The target was a Brix domain-containing protein from Microsporidia.

Target sequence: MTSVILSTRGASVKIRHLMKDISRLVKVEEEQKWDMGKNYGELRSLMTINECDSMLFFRSTKRSDDLWMGILDGVSVLFRMHNMSTMRDCNFPVNSFKDCGYVLMFSKEFEDIEHLKYAKDVIEHIFRSNETKDKALCFFYLDGVIWVRCYKIGKKLEEIGPRLVLEVLKVLEKCFEGKALYKAEKENLFARKDSN

Starting binder sequence: SDALRMSGEALAGMRISGNPNKLRLAVLMYKQFEKEFKKWLKDDMDPDDPDDVLLVKLGKRYLKEAKQIIRDAIDKYWGDDELFNRFFN

Folding the sequences together gives this model.
Amino acid sequence: MTSVILSTRGASVKIRHLMKDISRLVKVEEEQKWDMGKNYGELRSLMTINECDSMLFFRSTKRSDDLWMGILDGVSVLFRMHNMSTMRDCNFPVNSFKDCGYVLMFSKEFEDIEHLKYAKDVIEHIFRSNETKDKALCFFYLDGVIWVRCYKIGKKLEEIGPRLVLEVLKVLEKCFEGKALYKAEKENLFARKDSN
Amino acid sequence: SDALRMSGEALAGMRISGNPNKLRLAVLMYKQFEKEFKKWLKDDMDPDDPDDVLLVKLGKRYLKEAKQIIRDAIDKYWGDDELFNRFFN
Repeated sequence: MTSVILSTRGASVKIRHLMKDISRLVKVEEEQKWDMGKNYGELRSLMTINECDSMLFFRSTKRSDDLWMGILDGVSVLFRMHNMSTMRDCNFPVNSFKDCGYVLMFSKEFEDIEHLKYAKDVIEHIFRSNETKDKALCFFYLDGVIWVRCYKIGKKLEEIGPRLVLEVLKVLEKCFEGKALYKAEKENLFARKDSN
Repeated sequence: SDALRMSGEALAGMRISGNPNKLRLAVLMYKQFEKEFKKWLKDDMDPDDPDDVLLVKLGKRYLKEAKQIIRDAIDKYWGDDELFNRFFN
């Protein structure tokens, strides 16, 4: 199972490095950069053309860094990204994914809060692994946002990046279309994260 | 202190299935938090700061809750009384 990954044109170095980190975790088909203003139906077409069932779309602008996760025959979720730290930023070994495979760990709120149930659905679909490897990708709902952490499970717990914080902004009933099942009420909490 | 609280909340909020890697993750998170909490108590806690006093209470609760989550998961999926003791002797 493979996901399409792409970004808007002009995405920052940090976004590009994060996309590379994610490409080590998930089997992806990278598509050409997206020009804002194009019809989002074309995103669905990109999934079909690439024989992918899901998408990671990094919609980065001067104002904010957003991430869409969409399932072709399912829902789509828009996240605002905060506090990104790539594997490079945290000095983690780049070749540590030689034996790819991980478990997903979600905090209890992903079973209790409706929009987090949808977030869990898209994350599990895209980041699915049926492997018994010694790595974990963890999603913790704390203070109204999702903290994402990656670990190697050895003699002790080692963090292996990336790090990020996800704020659920919107859930659509279909992949990049349809009725909003959830929309965050605080539209302007995305104040400039990192002007660099 | 905020990082410690965040770690404790994450620990206490875990869901453990019958996957042994999730169990091992949970145990390691417990031990890492316990170590960091004890160090914070020794080196940094200020008894005159109400937030620190609250964090002492929360930290103890996080540890108790996480240990119970791990015990319950072991009982449910492995049924091995000695496995819990091997992690926590």

All structures and binding effects here were computed rather than measured, and they may be mistaken.

The first trial made the change L25E in the starting design, which served as the template, the best design so far. Leu25, on the binder's second helix, lay against the target's Met105, Ala136, Ile153 and Leu157. The variant was predicted to bind far worse, and the model could not place it with confidence. Those four target residues are nonpolar, so the likely problem was burying a negative charge among side chains that could not compensate for it.

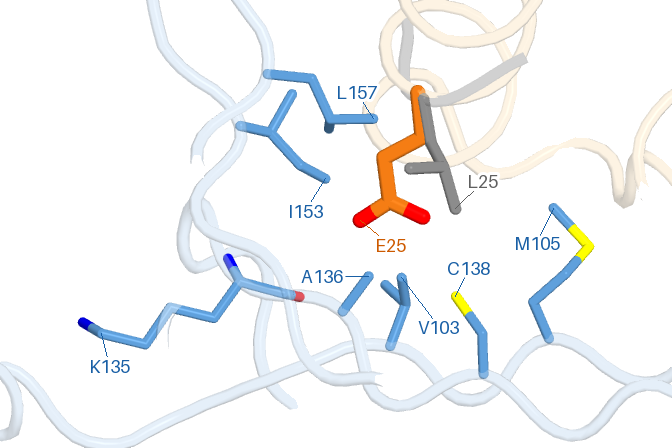
L25E laid onto the template's pose, with the old side chain in gray, the new one in orange and target residues, including Met105, Ala136, Ile153 and Leu157, in blue. Only one of the repeated predictions is pictured each time, with dashes for its possible hydrogen bonds; some don't hold up in repeat predictions, and the text doesn't count them.

Next came A10L+L25A. Ala10, on the binder's first helix, touched target Phe140, while Leu25 occupied the same nonpolar patch as before. Predicted binding was about the same, and the template was kept. Leu10 still met Phe140, and Ala25 reached only Met105 and Ile153. Elsewhere, binder Met29 picked up target Tyr151 and Leu157, and binder Asn21 traded a hydrogen bond to target Lys133 for contact with Val103. These shifts may have offset the smaller residue at 25, though the two changes could not be judged separately.

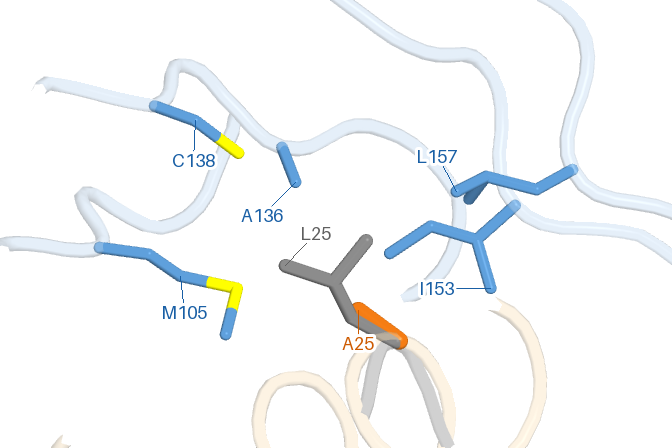
L25A beside target residues Met105, Ala136, Cys138, Ile153 and Leu157.

M6Y+G13W altered two positions on the first helix. Met6 rested on the target's Leu142 and Trp147, and Gly13 shared a backbone hydrogen bond with target Lys108. Together the changes were expected to hurt binding badly. No reliable bound structure emerged. Either aromatic ring might have crowded the interface, and this trial could not tell them apart.

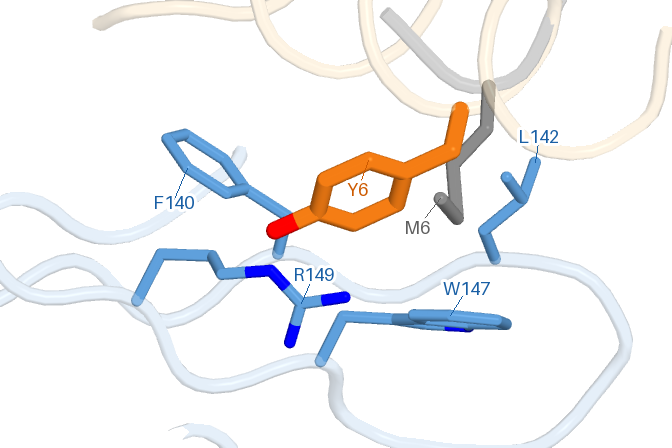
M6Y with target residues Phe140, Leu142, Trp147 and Arg149.

R5K exchanged one positive side chain for another at binder Arg5, which formed a salt bridge with target Asp143. By the model, the variant was about as likely to bind as the template, and it was not adopted. Lys5 had no lasting contact with the target, suggesting that this salt bridge was dispensable, at least while the position stayed positive.

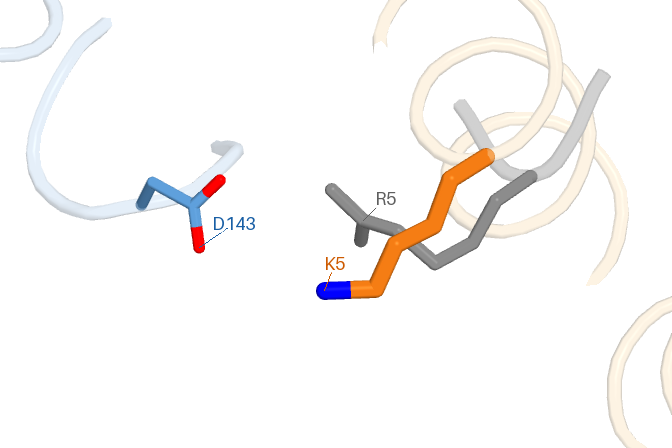
R5K and the target's Asp143.

In L28F, an aromatic ring replaced a second-helix leucine that leaned on the target's Lys156 and Leu157. The change was predicted to impair binding severely. The binder's placement became uncertain, so the cause could only be inferred: phenylalanine is hydrophobic too, but its broad, rigid ring may not have fitted where a branched side chain did.

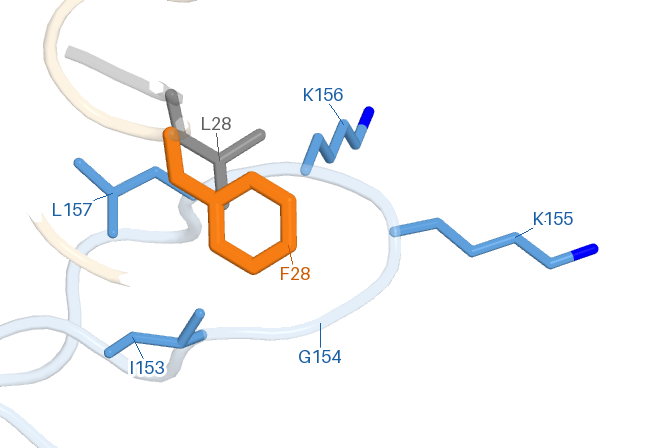
L28F alongside the target stretch from Ile153 to Leu157.

M14G removed the side chain of Met14, which reached from the loop after the binder's first helix to target Met105. This variant was predicted to bind worse, and it had no dependable modelled pose. Glycine probably cost a hydrophobic contact, and it may also have loosened the loop.

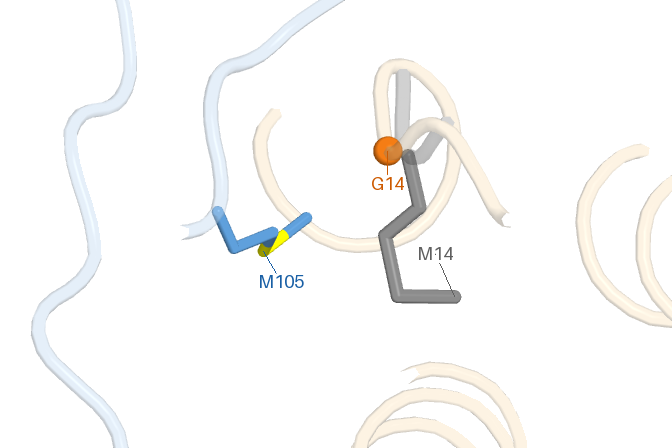
M14G next to the target's Met105.

M6R returned to binder Met6 and its contacts with target Leu142 and Trp147. The change was predicted to improve binding greatly, and the variant became the template. Arg6 preserved both contacts and added a salt bridge to target Asp143. Arginine seemed to suit this mixed surface because its long hydrocarbon stem can stand in for methionine while its charged tip reaches a neighboring acid.

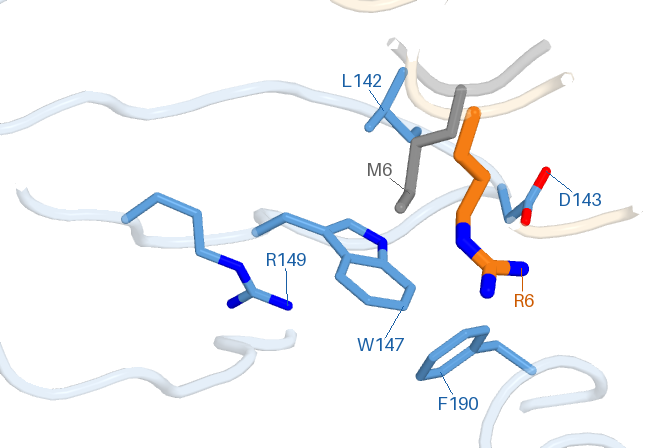
M6R among target residues Leu142, Asp143, Trp147, Arg149 and Phe190.

With Arg6 in place, G13M added a side chain where the binder's backbone hydrogen-bonded to that of target Lys108. The model rated the variant far less likely to bind and found no convincing arrangement for the complex. Such a close approach between backbones probably left room only for glycine. That would also fit the earlier result with tryptophan here, although position 6 changed in that trial too.

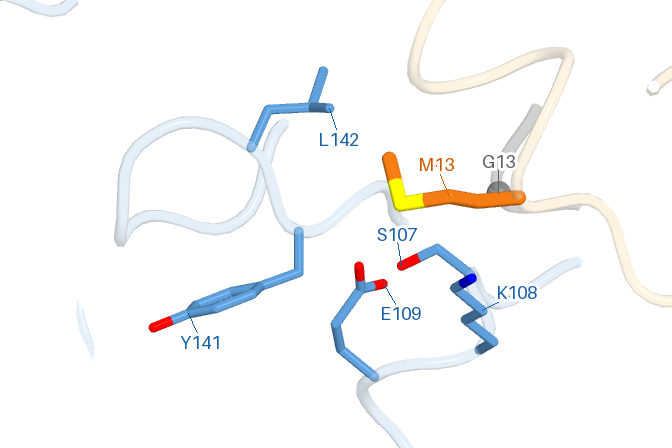
G13M near target residues Ser107, Lys108, Glu109, Tyr141 and Leu142.

The following trial tested K22I on the second helix. Lys22 lay across the target's Val103 and Met105 and donated a hydrogen bond to the backbone of Leu104. The change was expected to help, and it joined M6R in the template. Ile22 stayed against Val103 and Met105 without the hydrogen bond, and binder Leu25 lost touch with target Ala136. The contacts alone did not explain the gain, but isoleucine may have been easier than a charged lysine to bury on this nonpolar surface.

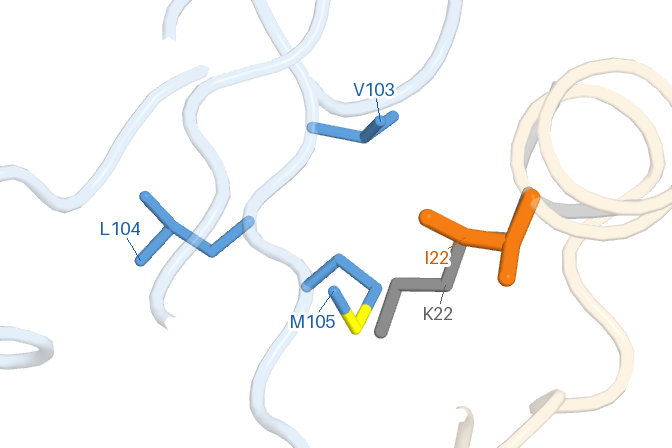
K22I against target residues Val103, Leu104 and Met105.

R15N shortened the binder's loop residue Arg15, which lay along target Glu111 and formed a salt bridge with it. The prediction was essentially unchanged, so the template retained arginine. Asn15 hydrogen-bonded to Glu111, perhaps an adequate substitute for the charge pair. Binder Arg6 also settled against target Asp143, while on the second helix Ile22 lost target Val103 and Leu25 lost target Met105 and Leu157.

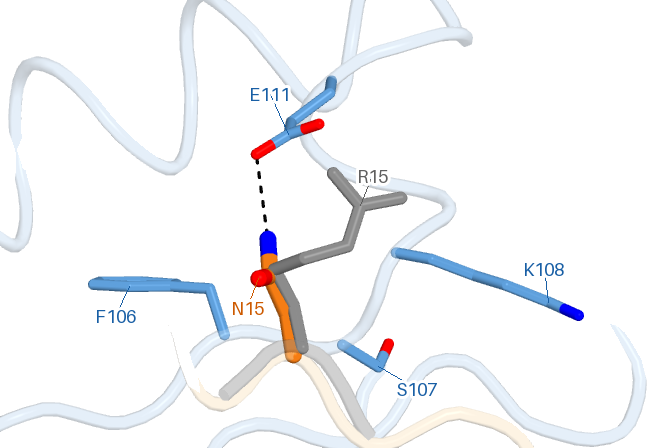
R15N with target residues Phe106, Ser107, Lys108 and Glu111.

F87L lay on the binder's fourth helix, where Phe87 had no consistent contact with the target. It was expected neither to help nor to hurt and was left out. Leu87 also stayed clear of the interface, which probably accounted for the result.

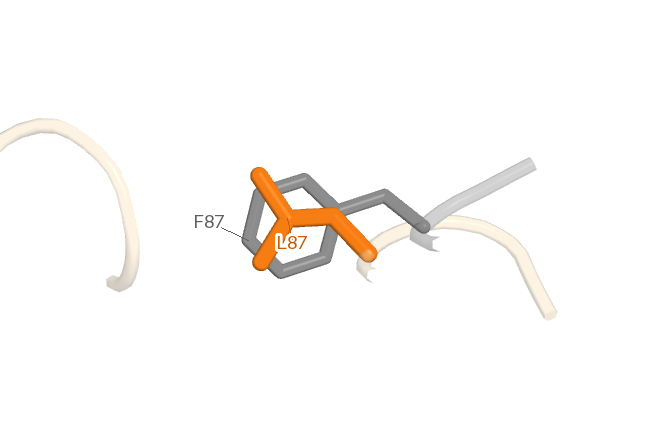
F87L, with no target residue close enough to be drawn.

R5N put a neutral amide in place of binder Arg5, still paired with target Asp143. Binding was predicted to be worse. Asn5 found no steady partner, although binder Glu9 came to rest on target Leu142. Lysine had lost the same salt bridge without penalty, so positive charge near Asp143 may have mattered more than the bridge itself. The two changes were made on different templates, however.

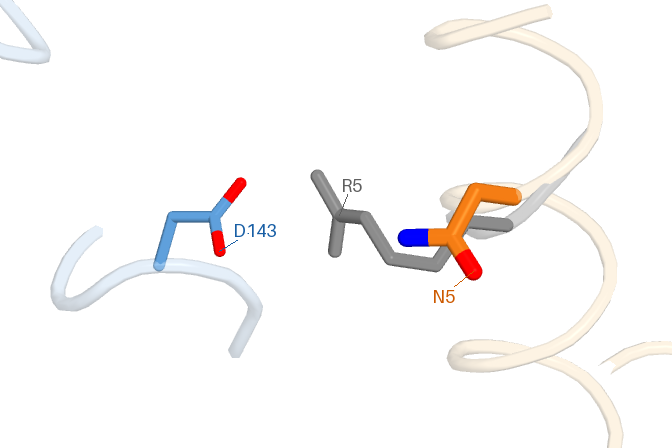
R5N beside the target's Asp143.

E9Y+L28W introduced two aromatic residues. Binder Glu9 sat close to the similarly charged target Asp143, and Leu28 contacted target Lys156 and Leu157. The pair was predicted to impair binding sharply, leaving no trustworthy pose to inspect. Given the result for L28F, crowding by Trp28 was a plausible cause, but the effect of Tyr9 remained unknown.

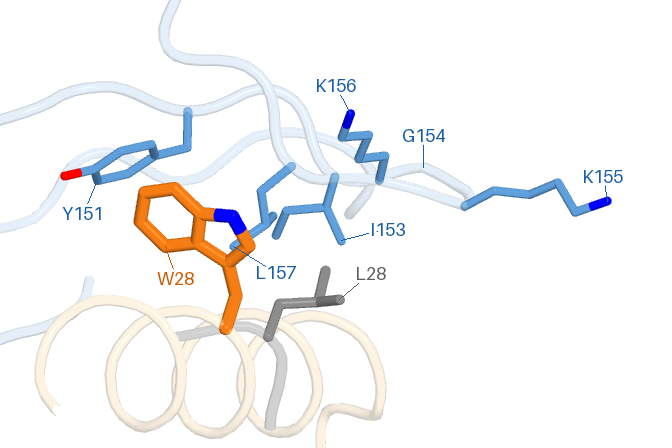
L28W with target Tyr151 and the stretch from Ile153 to Leu157.

N21A trimmed a second-helix asparagine that hydrogen-bonded to the backbone of target Lys133. The variant was predicted to bind about as well as the template, which stayed as it was. Ala21 touched target Val103 instead, and this small nonpolar contact may have balanced the missing hydrogen bond.

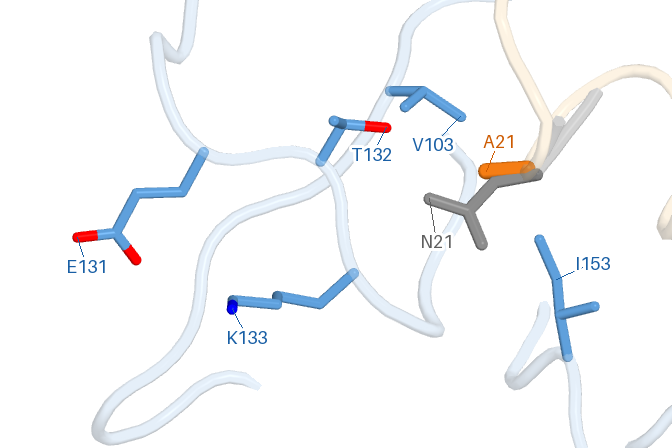
N21A among target residues Val103, Glu131, Thr132, Lys133 and Ile153.

On the binder's third helix, R71K replaced an arginine that did not steadily engage the target. The model saw no real difference in binding, and the change was set aside. Lys71 made no regular contact either, and a swap that preserved charge away from the interface presumably had little to disturb.

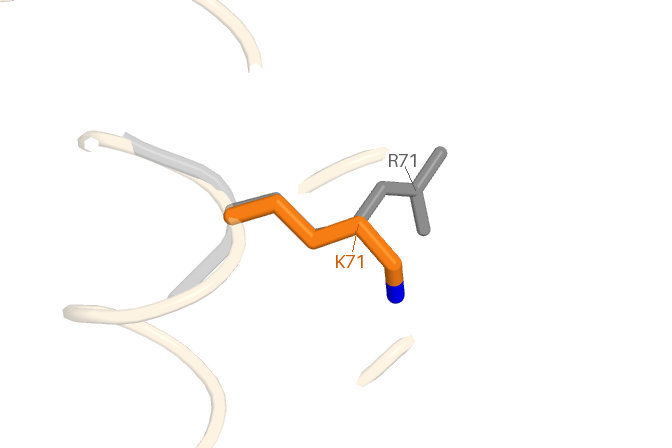
R71K, with no target residue near enough to appear.

R15A cut binder Arg15, the salt-bridge partner of target Glu111, back to a methyl group. This was expected to hurt a great deal, and the complex could no longer be modelled confidently. Asparagine had been tolerated here while still bonding to Glu111, so the position appeared to need a hydrogen-bond donor for that glutamate, though not necessarily a charged one.

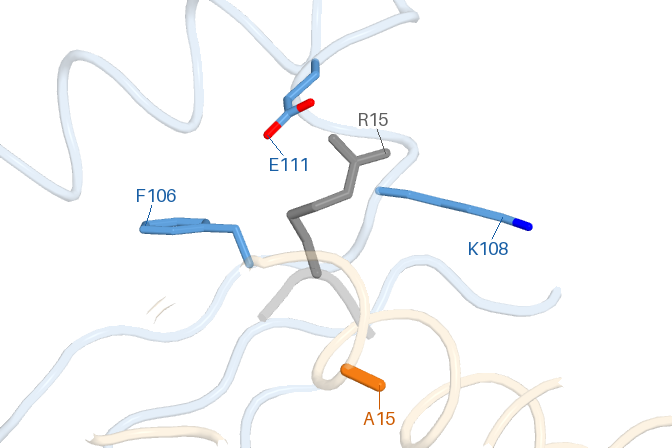
R15A laid onto the template's pose, near target residues Phe106, Lys108 and Glu111.

R24E reversed a charge on the second helix, where Arg24 lay over target Ile153 and hydrogen-bonded to the backbone of Gly154. By the model, the variant was much less likely to bind. Its position on the target was unresolved. Glutamate is shorter than arginine and cannot donate a hydrogen bond to a backbone carbonyl, so it probably served neither role well.

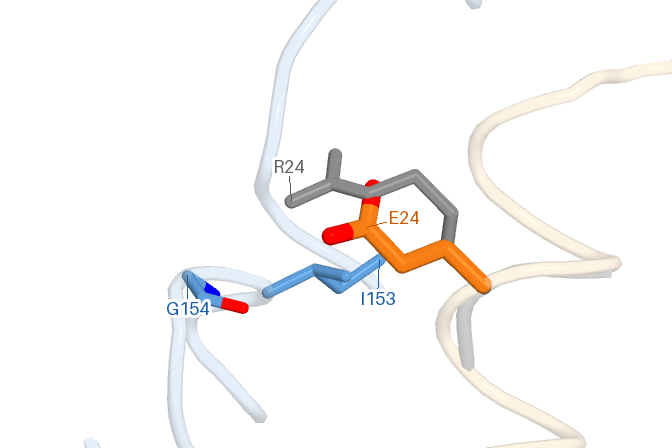
R24E laid onto the template's pose, beside target residues Ile153 and Gly154.

N21A+I69N combined removal of the Asn21 hydrogen bond to target Lys133 with a change at Ile69, a third-helix residue without a stable target contact. The variant was predicted to bind better and became the template. Ala21 nestled against target Val103 and Lys133, and Asn69 hydrogen-bonded to target Lys108. Binder Arg15 gained a backbone hydrogen bond with target Phe106, and binder Arg6 and Glu9 gained packing against target Leu142, although Arg6 lost its salt bridge to Asp143. Since N21A alone had been neutral, Asn69 likely tipped the balance, but it may have needed Ala21 to do so.

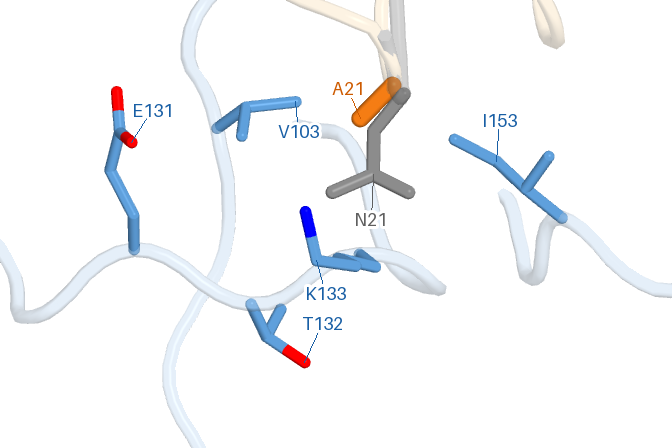
The N21A change of N21A+I69N, with target residues Val103, Glu131, Thr132, Lys133 and Ile153.

The best design overall carried M6R+N21A+K22I+I69N. It was predicted to bind far better than the starting design, and its interface was modelled with confidence.

Final binder sequence: SDALRRSGEALAGMRISGNPAILRLAVLMYKQFEKEFKKWLKDDMDPDDPDDVLLVKLGKRYLKEAKQNIRDAIDKYWGDDELFNRFFN

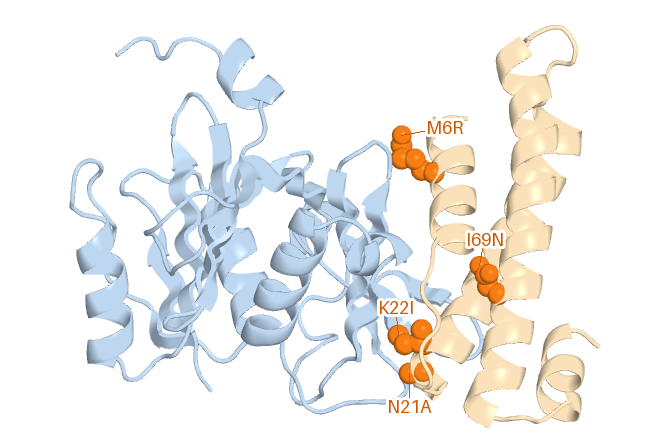
The whole final complex, with the target in pale blue, the binder in pale orange and the side chains that differ from the start as orange spheres.

Against this target, the predictions favored a binder that covered the nonpolar strand residues with moderately sized hydrophobic side chains. On the binder's second helix, Ile22, Leu25 and Leu28 covered the target's Val103, Met105, Ile153 and Leu157, with support from Met14 in the binder's loop. Binder Ala10 and Met29 met target Phe140. Isoleucine was preferred to lysine at 22, and alanine at 25 was tolerated in the company of A10L.

Around that center, the predictions favored polar groups matched to nearby partners. The largest single gain came from arginine at binder position 6, lying across target Leu142 and Trp147 near Asp143. The model also preferred a positive residue at 5, a hydrogen-bond donor at 15 for target Glu111, and arginine at 24 for the backbone of target Gly154. Asparagine at 69, reaching target Lys108, was favored together with alanine at 21. Conservative swaps at binder positions 71 and 87 made little difference.

The predictions argued against glutamate at binder positions 24 and 25, an aromatic ring at 28, and stripping back the side chain at 14 or 15. They also disfavored bulk at 13, where glycine appeared to let the binder's backbone meet the target's.